The target is a putative transcriptional regulator with C-terminal CBS domains, from Alphaproteobacteria.

Target sequence: MQPMDLIARNEAQLAASLRRFRKKAGLTQADVGRAVQMRQATISELEAGSGAKLETLFAVLSALNLELVVRPRDANADIALEDLF

Starting nanobody sequence: QVQLVESGGGLVQAGGSLRLSCAASGFTSDIIDMRWYRQAPGKEREWVAAIKVGDGSTYYADSVKGRFTISRDNAKNTVYLQMNSLKPEDTAVYYCNVLKKTSDGIIEEYWGQGTQVTVSA

Structure prediction before any mutation:
Amino acid sequence: MQPMDLIARNEAQLAASLRRFRKKAGLTQADVGRAVQMRQATISELEAGSGAKLETLFAVLSALNLELVVRPRDANADIALEDLF
Amino acid sequence: QVQLVESGGGLVQAGGSLRLSCAASGFTSDIIDMRWYRQAPGKEREWVAAIKVGDGSTYYADSVKGRFTISRDNAKNTVYLQMNSLKPEDTAVYYCNVLKKTSDGIIEEYWGQGTQVTVSA
């Protein structure tokens, strides 16, 4: 029914994942901006994959009740994943 | 509704063979990578094999090369792991793992519940 994890290896993939979680929570970009005391445009830029400060990223992750997990890639398995990223 | 159903595990003597299956249902045509992992007691989960859906390329961990073969049935979204020349160190819970790419570019990772493989000396 639901995936265990969403995988992101670049800004665009991370941005798409954040947008999905925000929408699942029923929140607008403005709602998130208010929760973290940032302008809606800042949230929009993050979700566009256009670059953002790490501070902004972690504020949004916290507001969406998310965390980042940093894990090693499996070198041989990553060959199979090349086309995804 | 997405489901991964593993089967084919069991008890086998060293030198024997087993064939694991993982049936993936509820996926449309968006599955792009199917993989097997294993976890032995007290150890971290480790990657075993992968098959790329697009071109059928197969990949193996060094510890299983020449003994294990991954294959796929496109018509049923089912992946298999043929395990030959089994050793006691192959004893583990084996997990099916599927990657799916959505139309908006999100990479989703799904895990099965696992099937026990026990290789006795």

Everything we say here about binding, structures and outcomes alike, is computed rather than measured.

## Round 1

We begin with three mutations in the binder's CDR3 loop: L to V at position 99, I to T at 106 and E to L at 109. The binder bearing them is predicted to fall far below the baseline, our best design so far, which for now is the starting sequence.

Binder L99 originally rests against target L81, and binder I106 against target L6, A16, S17 and R20. Binder E109 pairs its backbone with target D5 and forms a salt bridge to target R71. The variant has no reliable placement, so we cannot tell which change matters.

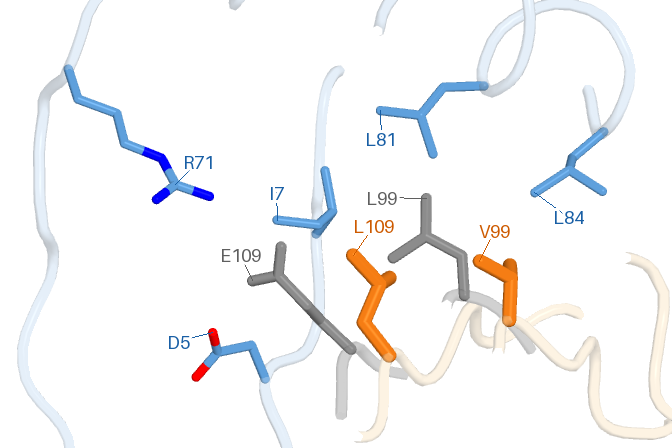
E to L at 109 and L to V at 99, with old side chains gray, new ones orange, and target D5, I7, R71, L81 and L84 blue. Throughout, dashed lines are the polar contacts of just the one model drawn; the text follows the consensus of the predictions, so the two can differ.

## Round 2

Next comes D to E at position 33, in CDR1. Against the baseline, this variant loses on predicted affinity.

Binder D33 lies against target L81, whereas the longer glutamate reaches a salt bridge with target R9 and approaches the like-charged target D74. The whole binder shifts, and its Q1, I32 and K52 lose target M1, L84 and D83, respectively. The new salt bridge apparently cannot pay for that rearrangement.

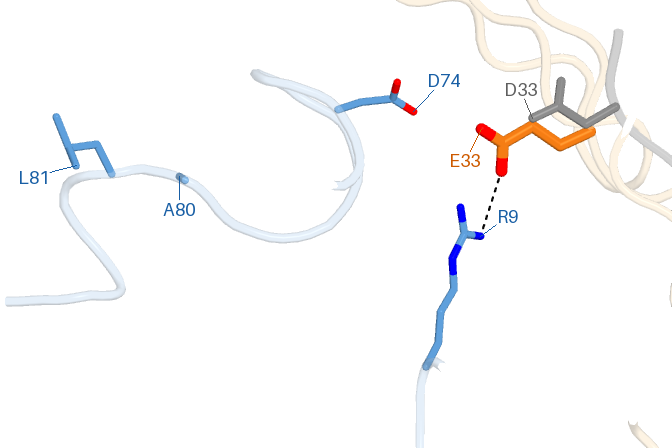
D to E at 33, with target R9, D74, A80 and L81.

## Round 3

With Y to F at position 59, I to F at 107 and Y to R at 110 in place, the binder is predicted to underperform the baseline.

Beforehand, binder Y59 covers target I79 and A80, binder I107 sits against target I7 and F85, and binder Y110 only grazes target P3. The new arrangement is too uncertain for contacts to explain the loss.

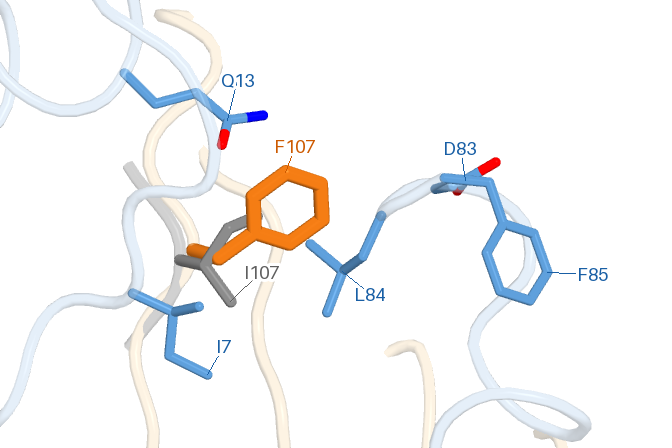
I to F at 107, with target I7, Q13, L84 and F85.

## Round 4

Now take K to R at position 52, K to W at 101 and G to E at 105. This sequence is expected to bind the target far more loosely.

Binder K52, in CDR2, forms a salt bridge with target D83, while binder K101 and G105 just brush target L84 and Q13. Arginine keeps the charge, but the other mutations add bulk at the interface's edge. Crowding is possible, though we have no trustworthy structure to check.

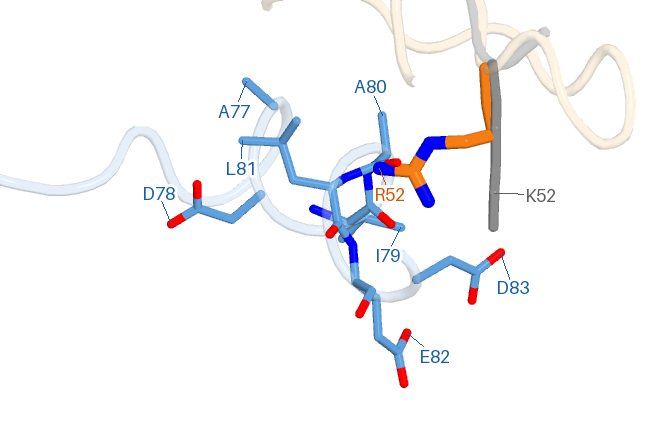
K to R at 52, overlaid on the baseline pose, with target residues A77 through D83.

## Round 5

Here the mutations are L to F at position 99, I to K at 107 and E to L at 108. The variant is modelled as binding much less tightly than the baseline.

Binder L99 and I107 normally meet hydrophobic partners, target L81 for the first and I7 and F85 for the second. Binder E108 pairs with target R20. Putting a charge among greasy residues while removing a salt bridge could both hurt, but no dependable pose emerges.

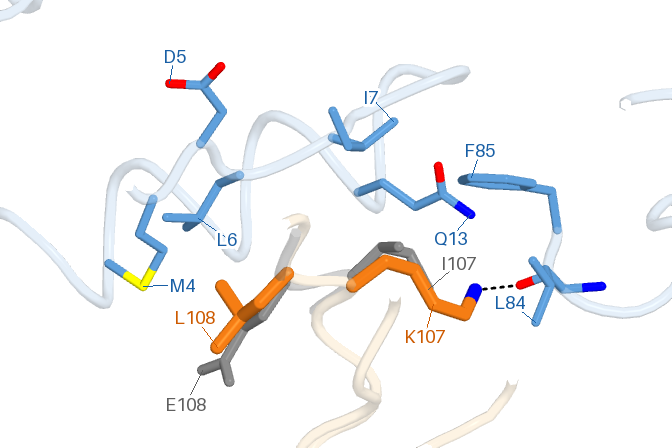
I to K at 107 and E to L at 108, with target M4, L6, I7 and F85.

## Round 6

Y to F at position 59, on its own, gives about the same predicted affinity, and the baseline stays.

Either ring lies against target I79 and A80, which suggests that the hydroxyl adds little. A contact between binder Q1 and target M1 disappears without evident cost.

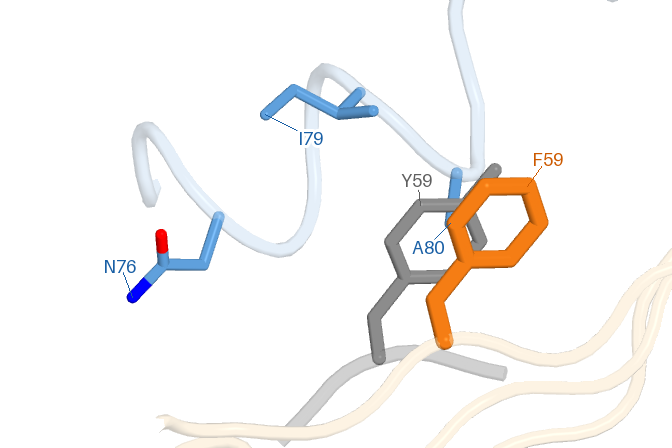
Y to F at 59, with target N76, I79 and A80.

## Round 7

What about I to F at position 107 alone? The binder bearing it is predicted to underperform the baseline.

Binder I107 makes a backbone hydrogen bond with I7, on a target strand, and fits its side chain against target I7 and F85. Phenylalanine leaves the binder without a convincing placement. Perhaps the ring is too large for a site that suits branched, strand-favoring isoleucine.

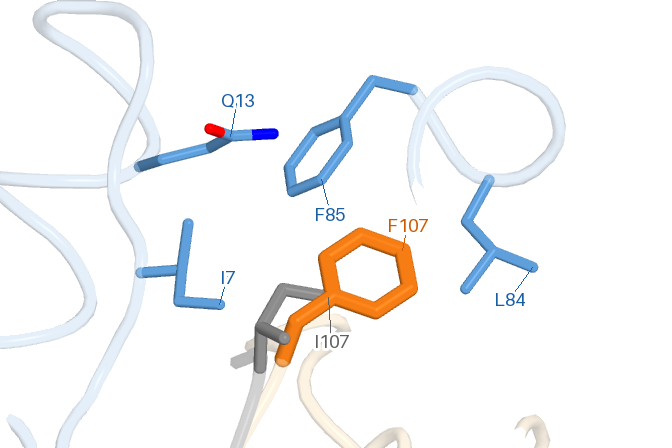
I to F at 107, with target I7, Q13, L84 and F85.

## Round 8

We pair I to F at position 106 with E to L at 109. Against the baseline, the variant loses heavily on computed affinity.

Binder I106 nestles between target L6 and the helix carrying A16, S17 and R20, where a ring may not fit. Leucine also cannot reproduce binder E109's salt bridge to target R71. With the pose unresolved, both explanations remain guesses.

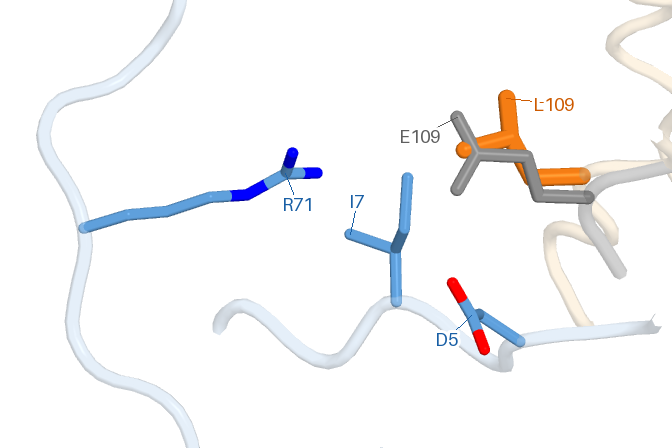
E to L at 109, with target D5, I7 and R71.

## Round 9

With R to V at position 35, K to T at 52 and Y to F at 59, the binder is predicted to do far worse than the baseline.

Binder R35 only skims target A77 and L81, and the mutation at 59 is neutral alone. That casts suspicion on removing binder K52's salt bridge to target D83, although the variant cannot be placed reliably and that mutation is not isolated.

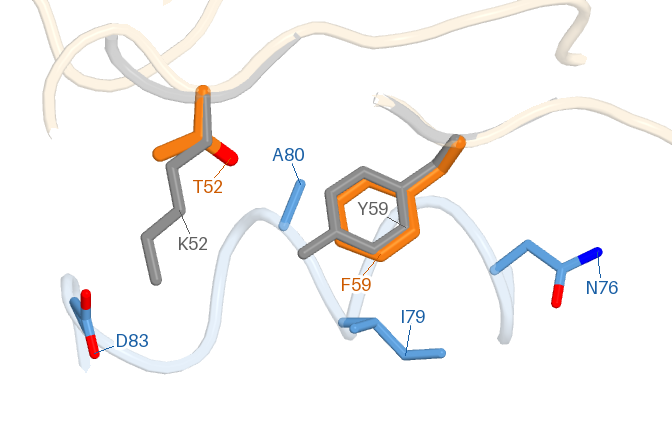
K to T at 52 and Y to F at 59, overlaid on the baseline pose, with target N76, I79, A80 and D83.

## Round 10

The sequence containing D to E at position 33 and K to R at 101 is expected to bind more loosely.

In the baseline, binder D33 meets target L81 and binder K101 lightly touches target L84. The new contacts are uncertain, but the result agrees with round 2, and arginine offers no apparent rescue.

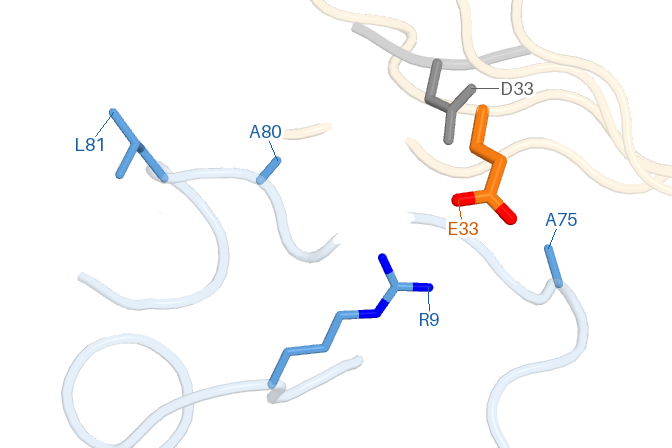
D to E at 33, with target R9, A75, A80 and L81.

## Round 11

Consider I to V at position 106. This variant is predicted to bind more tightly, and it becomes the baseline.

One carbon smaller, valine keeps target L6, A16 and R20 and gives up S17; binder Q1 also leaves target M1. No added contact explains the gain, but a compact side chain may sit more comfortably against the target helix.

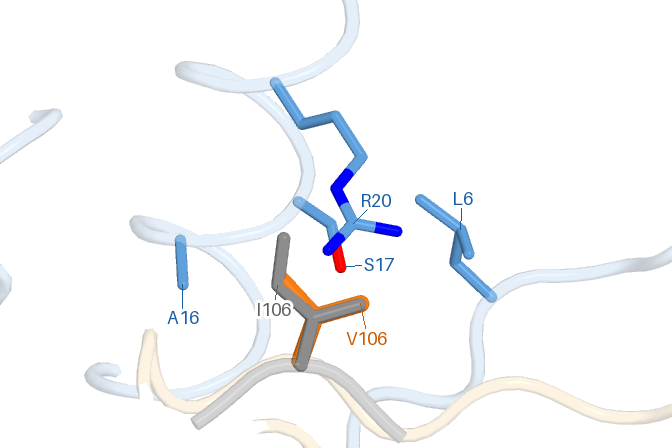
I to V at 106, with target L6, A16, S17 and R20.

## Round 12

On that baseline, D to L at position 104 brings a loss in predicted affinity.

Binder D104 forms a salt bridge with target R20, whereas leucine merely grazes target A16. Binder V106 loses its contact with that arginine too, so the aspartate may help hold this whole corner together.

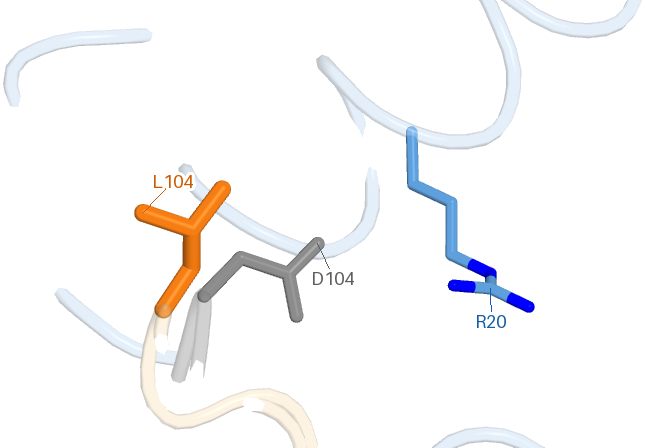
D to L at 104, with target R20.

## Round 13

Now we have I to H at position 31, L to Y at 99 and Y to W at 110. The binder bearing these is predicted to outperform the baseline, and all three carry forward.

Binder I31 has no steady partner, but histidine reaches target L84. Binder L99 only brushes target I7 in this baseline, while tyrosine lies against target I7, L81 and F85 and hydrogen-bonds to R71. Tryptophan at 110 keeps target M4 and adds Q2. Binder K101 and W111 also gain hydrogen bonds to the backbones of target L84 and P3. Tyrosine seems well suited to a hydrophobic patch with a polar rim, but the credit belongs to the set.

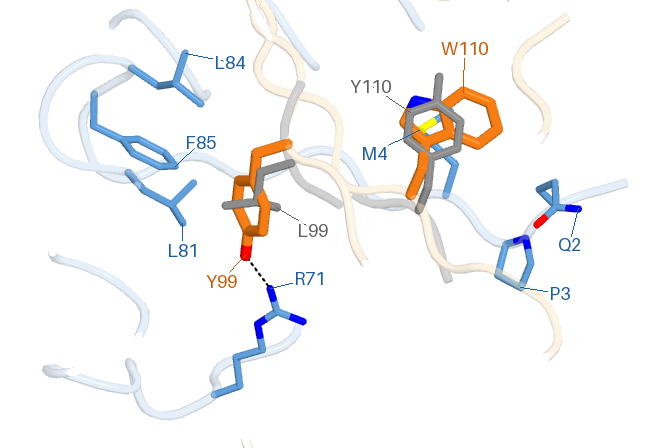
L to Y at 99 and Y to W at 110, with target Q2, M4, R71, L81 and F85.

## Round 14

Next are D to R at position 33, Y to L at 99 and E to D at 108. Against the baseline, this variant loses badly on predicted affinity.

Arginine brings a long, charged side chain to where binder D33 skims target A80, L81 and L84. Leucine removes the ring and hydroxyl we just discussed, and aspartate shortens binder E108's reach toward target R20. Any could contribute, and there is no credible pose to separate them.

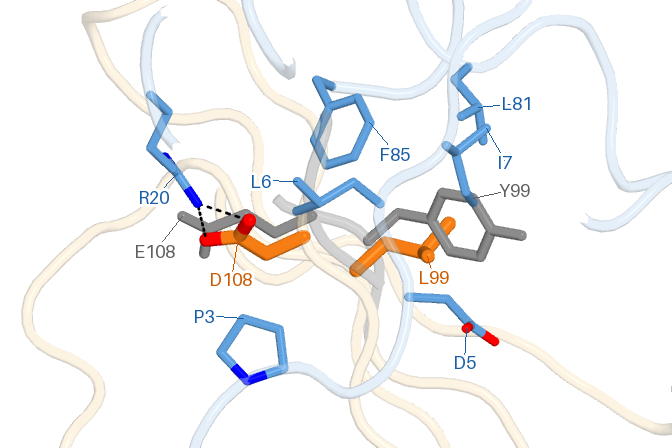
Y to L at 99 and E to D at 108, with target L6, I7, R20, L81 and F85.

## Round 15

With R to Q at position 35 and K to R at 100 in place, the binder is predicted to outperform the baseline, and we keep both.

Binder R35 presses against target L81, while glutamine only grazes target A77 and L81. Binder position 100 goes from no steady contact to a faint one with target L84, and binder K101 loses its hydrogen bond there. These contacts do not explain the improvement.

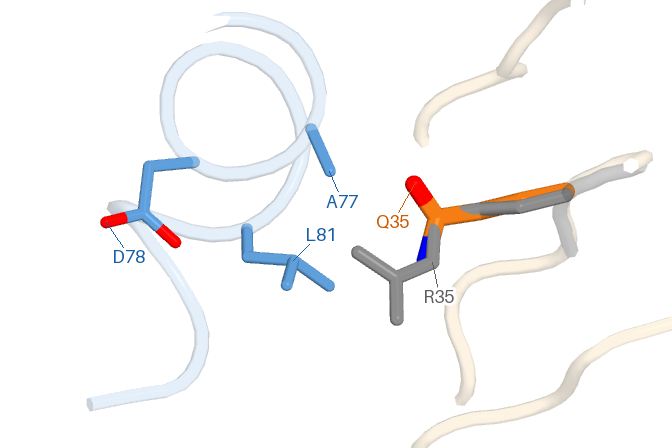
R to Q at 35, with target A77, D78 and L81.

## Round 16

The sequence containing D to V at position 33 is expected to bind more tightly, and it becomes the baseline.

Aspartate contacts target L81, and valine contacts both L81 and L84. A small hydrophobic group plausibly suits these leucines better than a carboxylate, which is costly to take out of water. That also fits the poorer showing of glutamate here.

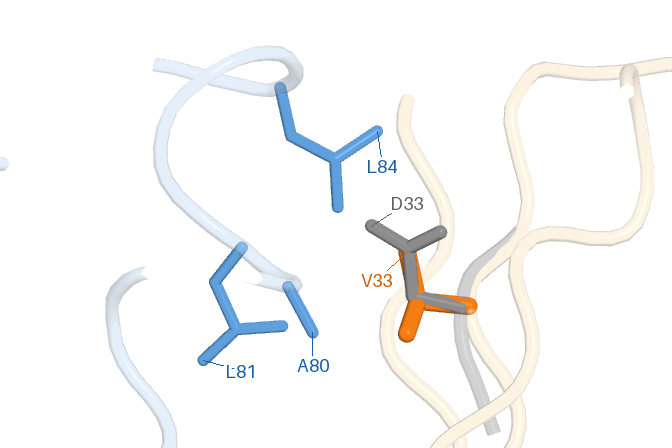
D to V at 33, with target A80, L81 and L84.

## Round 17

Take D to E at position 104, G to I at 105 and E to S at 109. The variant is modelled as binding less tightly than the baseline.

Although still acidic, binder E104 loses the salt bridge to target R20. Binder S109 keeps the backbone bond to target D5 and relieves a like-charge pairing there, but forfeits the bridge to target R71. Binder T102 and I107 also lose target R20 and Q13. A new contact between binder I105 and target A12 apparently cannot compensate.

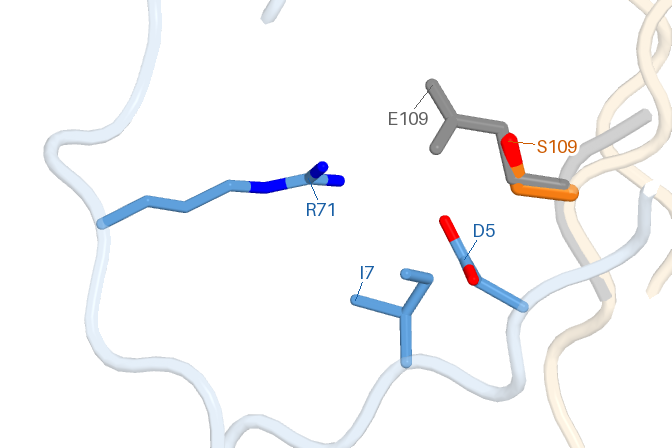
E to S at 109, with target D5, I7 and R71.

## Round 18

V to F at position 33, together with D to N at 104, gives a large drop in predicted affinity.

Phenylalanine may overfill the space binder V33 occupies beside target L81 and L84, and asparagine removes the charge facing target R20. The complex is too uncertain to confirm either idea.

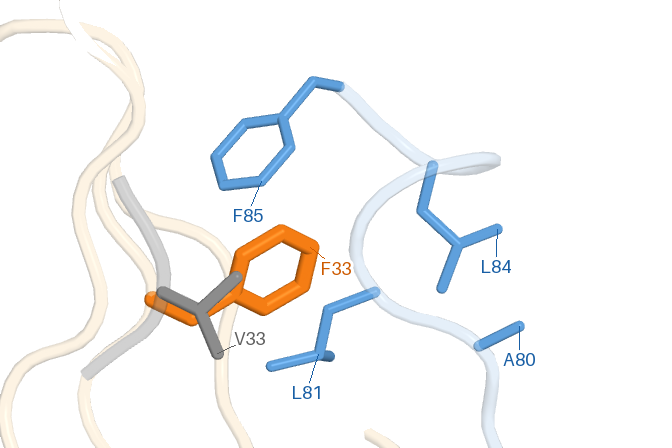
V to F at 33, with target A80, L81, L84 and F85.

## Round 19

The binder bearing D to S at position 104 and G to R at 105 is predicted to fall far short of the baseline.

Serine cannot supply binder D104's salt bridge to target R20. Arginine adds bulk and positive charge where binder G105 just brushes target Q13 and A16. Both might unsettle the loop, though no reliable pose shows how.

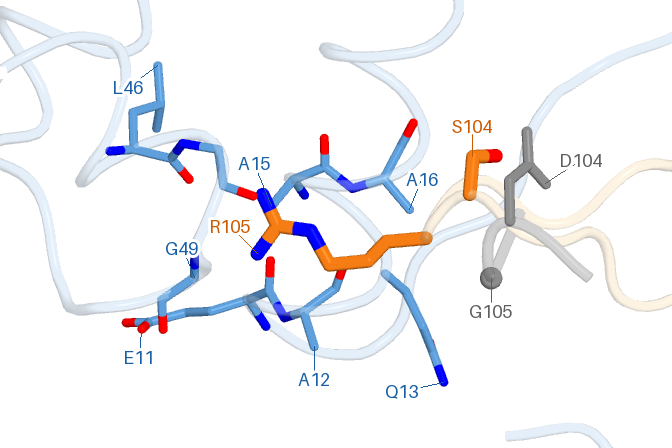
D to S at 104 and G to R at 105, overlaid on the baseline pose, with target A12, Q13, A16 and E47.

## What the predictions favor

The best design is the one from round 16, predicted to bind far better than the start. Its new residues are H31, V33, Q35, Y99, R100, V106 and W110.

Final sequence: QVQLVESGGGLVQAGGSLRLSCAASGFTSDHIVMQWYRQAPGKEREWVAAIKVGDGSTYYADSVKGRFTISRDNAKNTVYLQMNSLKPEDTAVYYCNVYRKTSDGVIEEWWGQGTQVTVSA

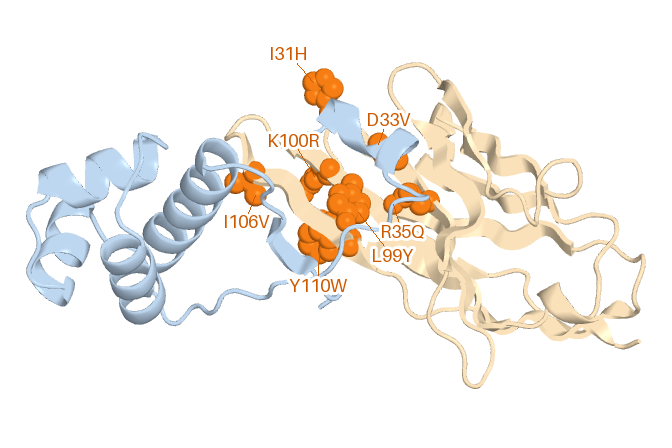
The whole complex, with the target pale blue, the binder pale orange and side chains that differ from the start as orange spheres.

So what does this target want? The predictions favor a binder that runs alongside its N-terminal strand, with binder I107, E109 and W111 making backbone hydrogen bonds to target I7, D5 and P3. Compact, branched side chains suit binder positions 106 and 107, while binder W110 covers target Q2 and M4.

The target's hydrophobic C-terminal stretch favors a small nonpolar residue at binder position 33 and accepts either Y or F at 59. Binder Y99 spans target I7, L81, L84 and F85, although its benefit is never tested alone.

Around these patches, charges match. Binder D104 and E108 face target R20, binder E109 faces target R71, and binder K52 faces target D83. Only D104 is tested singly, but every variant that alters one of these fares worse.

The predictions therefore argue against disturbing those salt bridges, placing a charge at binder position 33, or putting phenylalanine at 107 and, less certainly, at 33 or 106.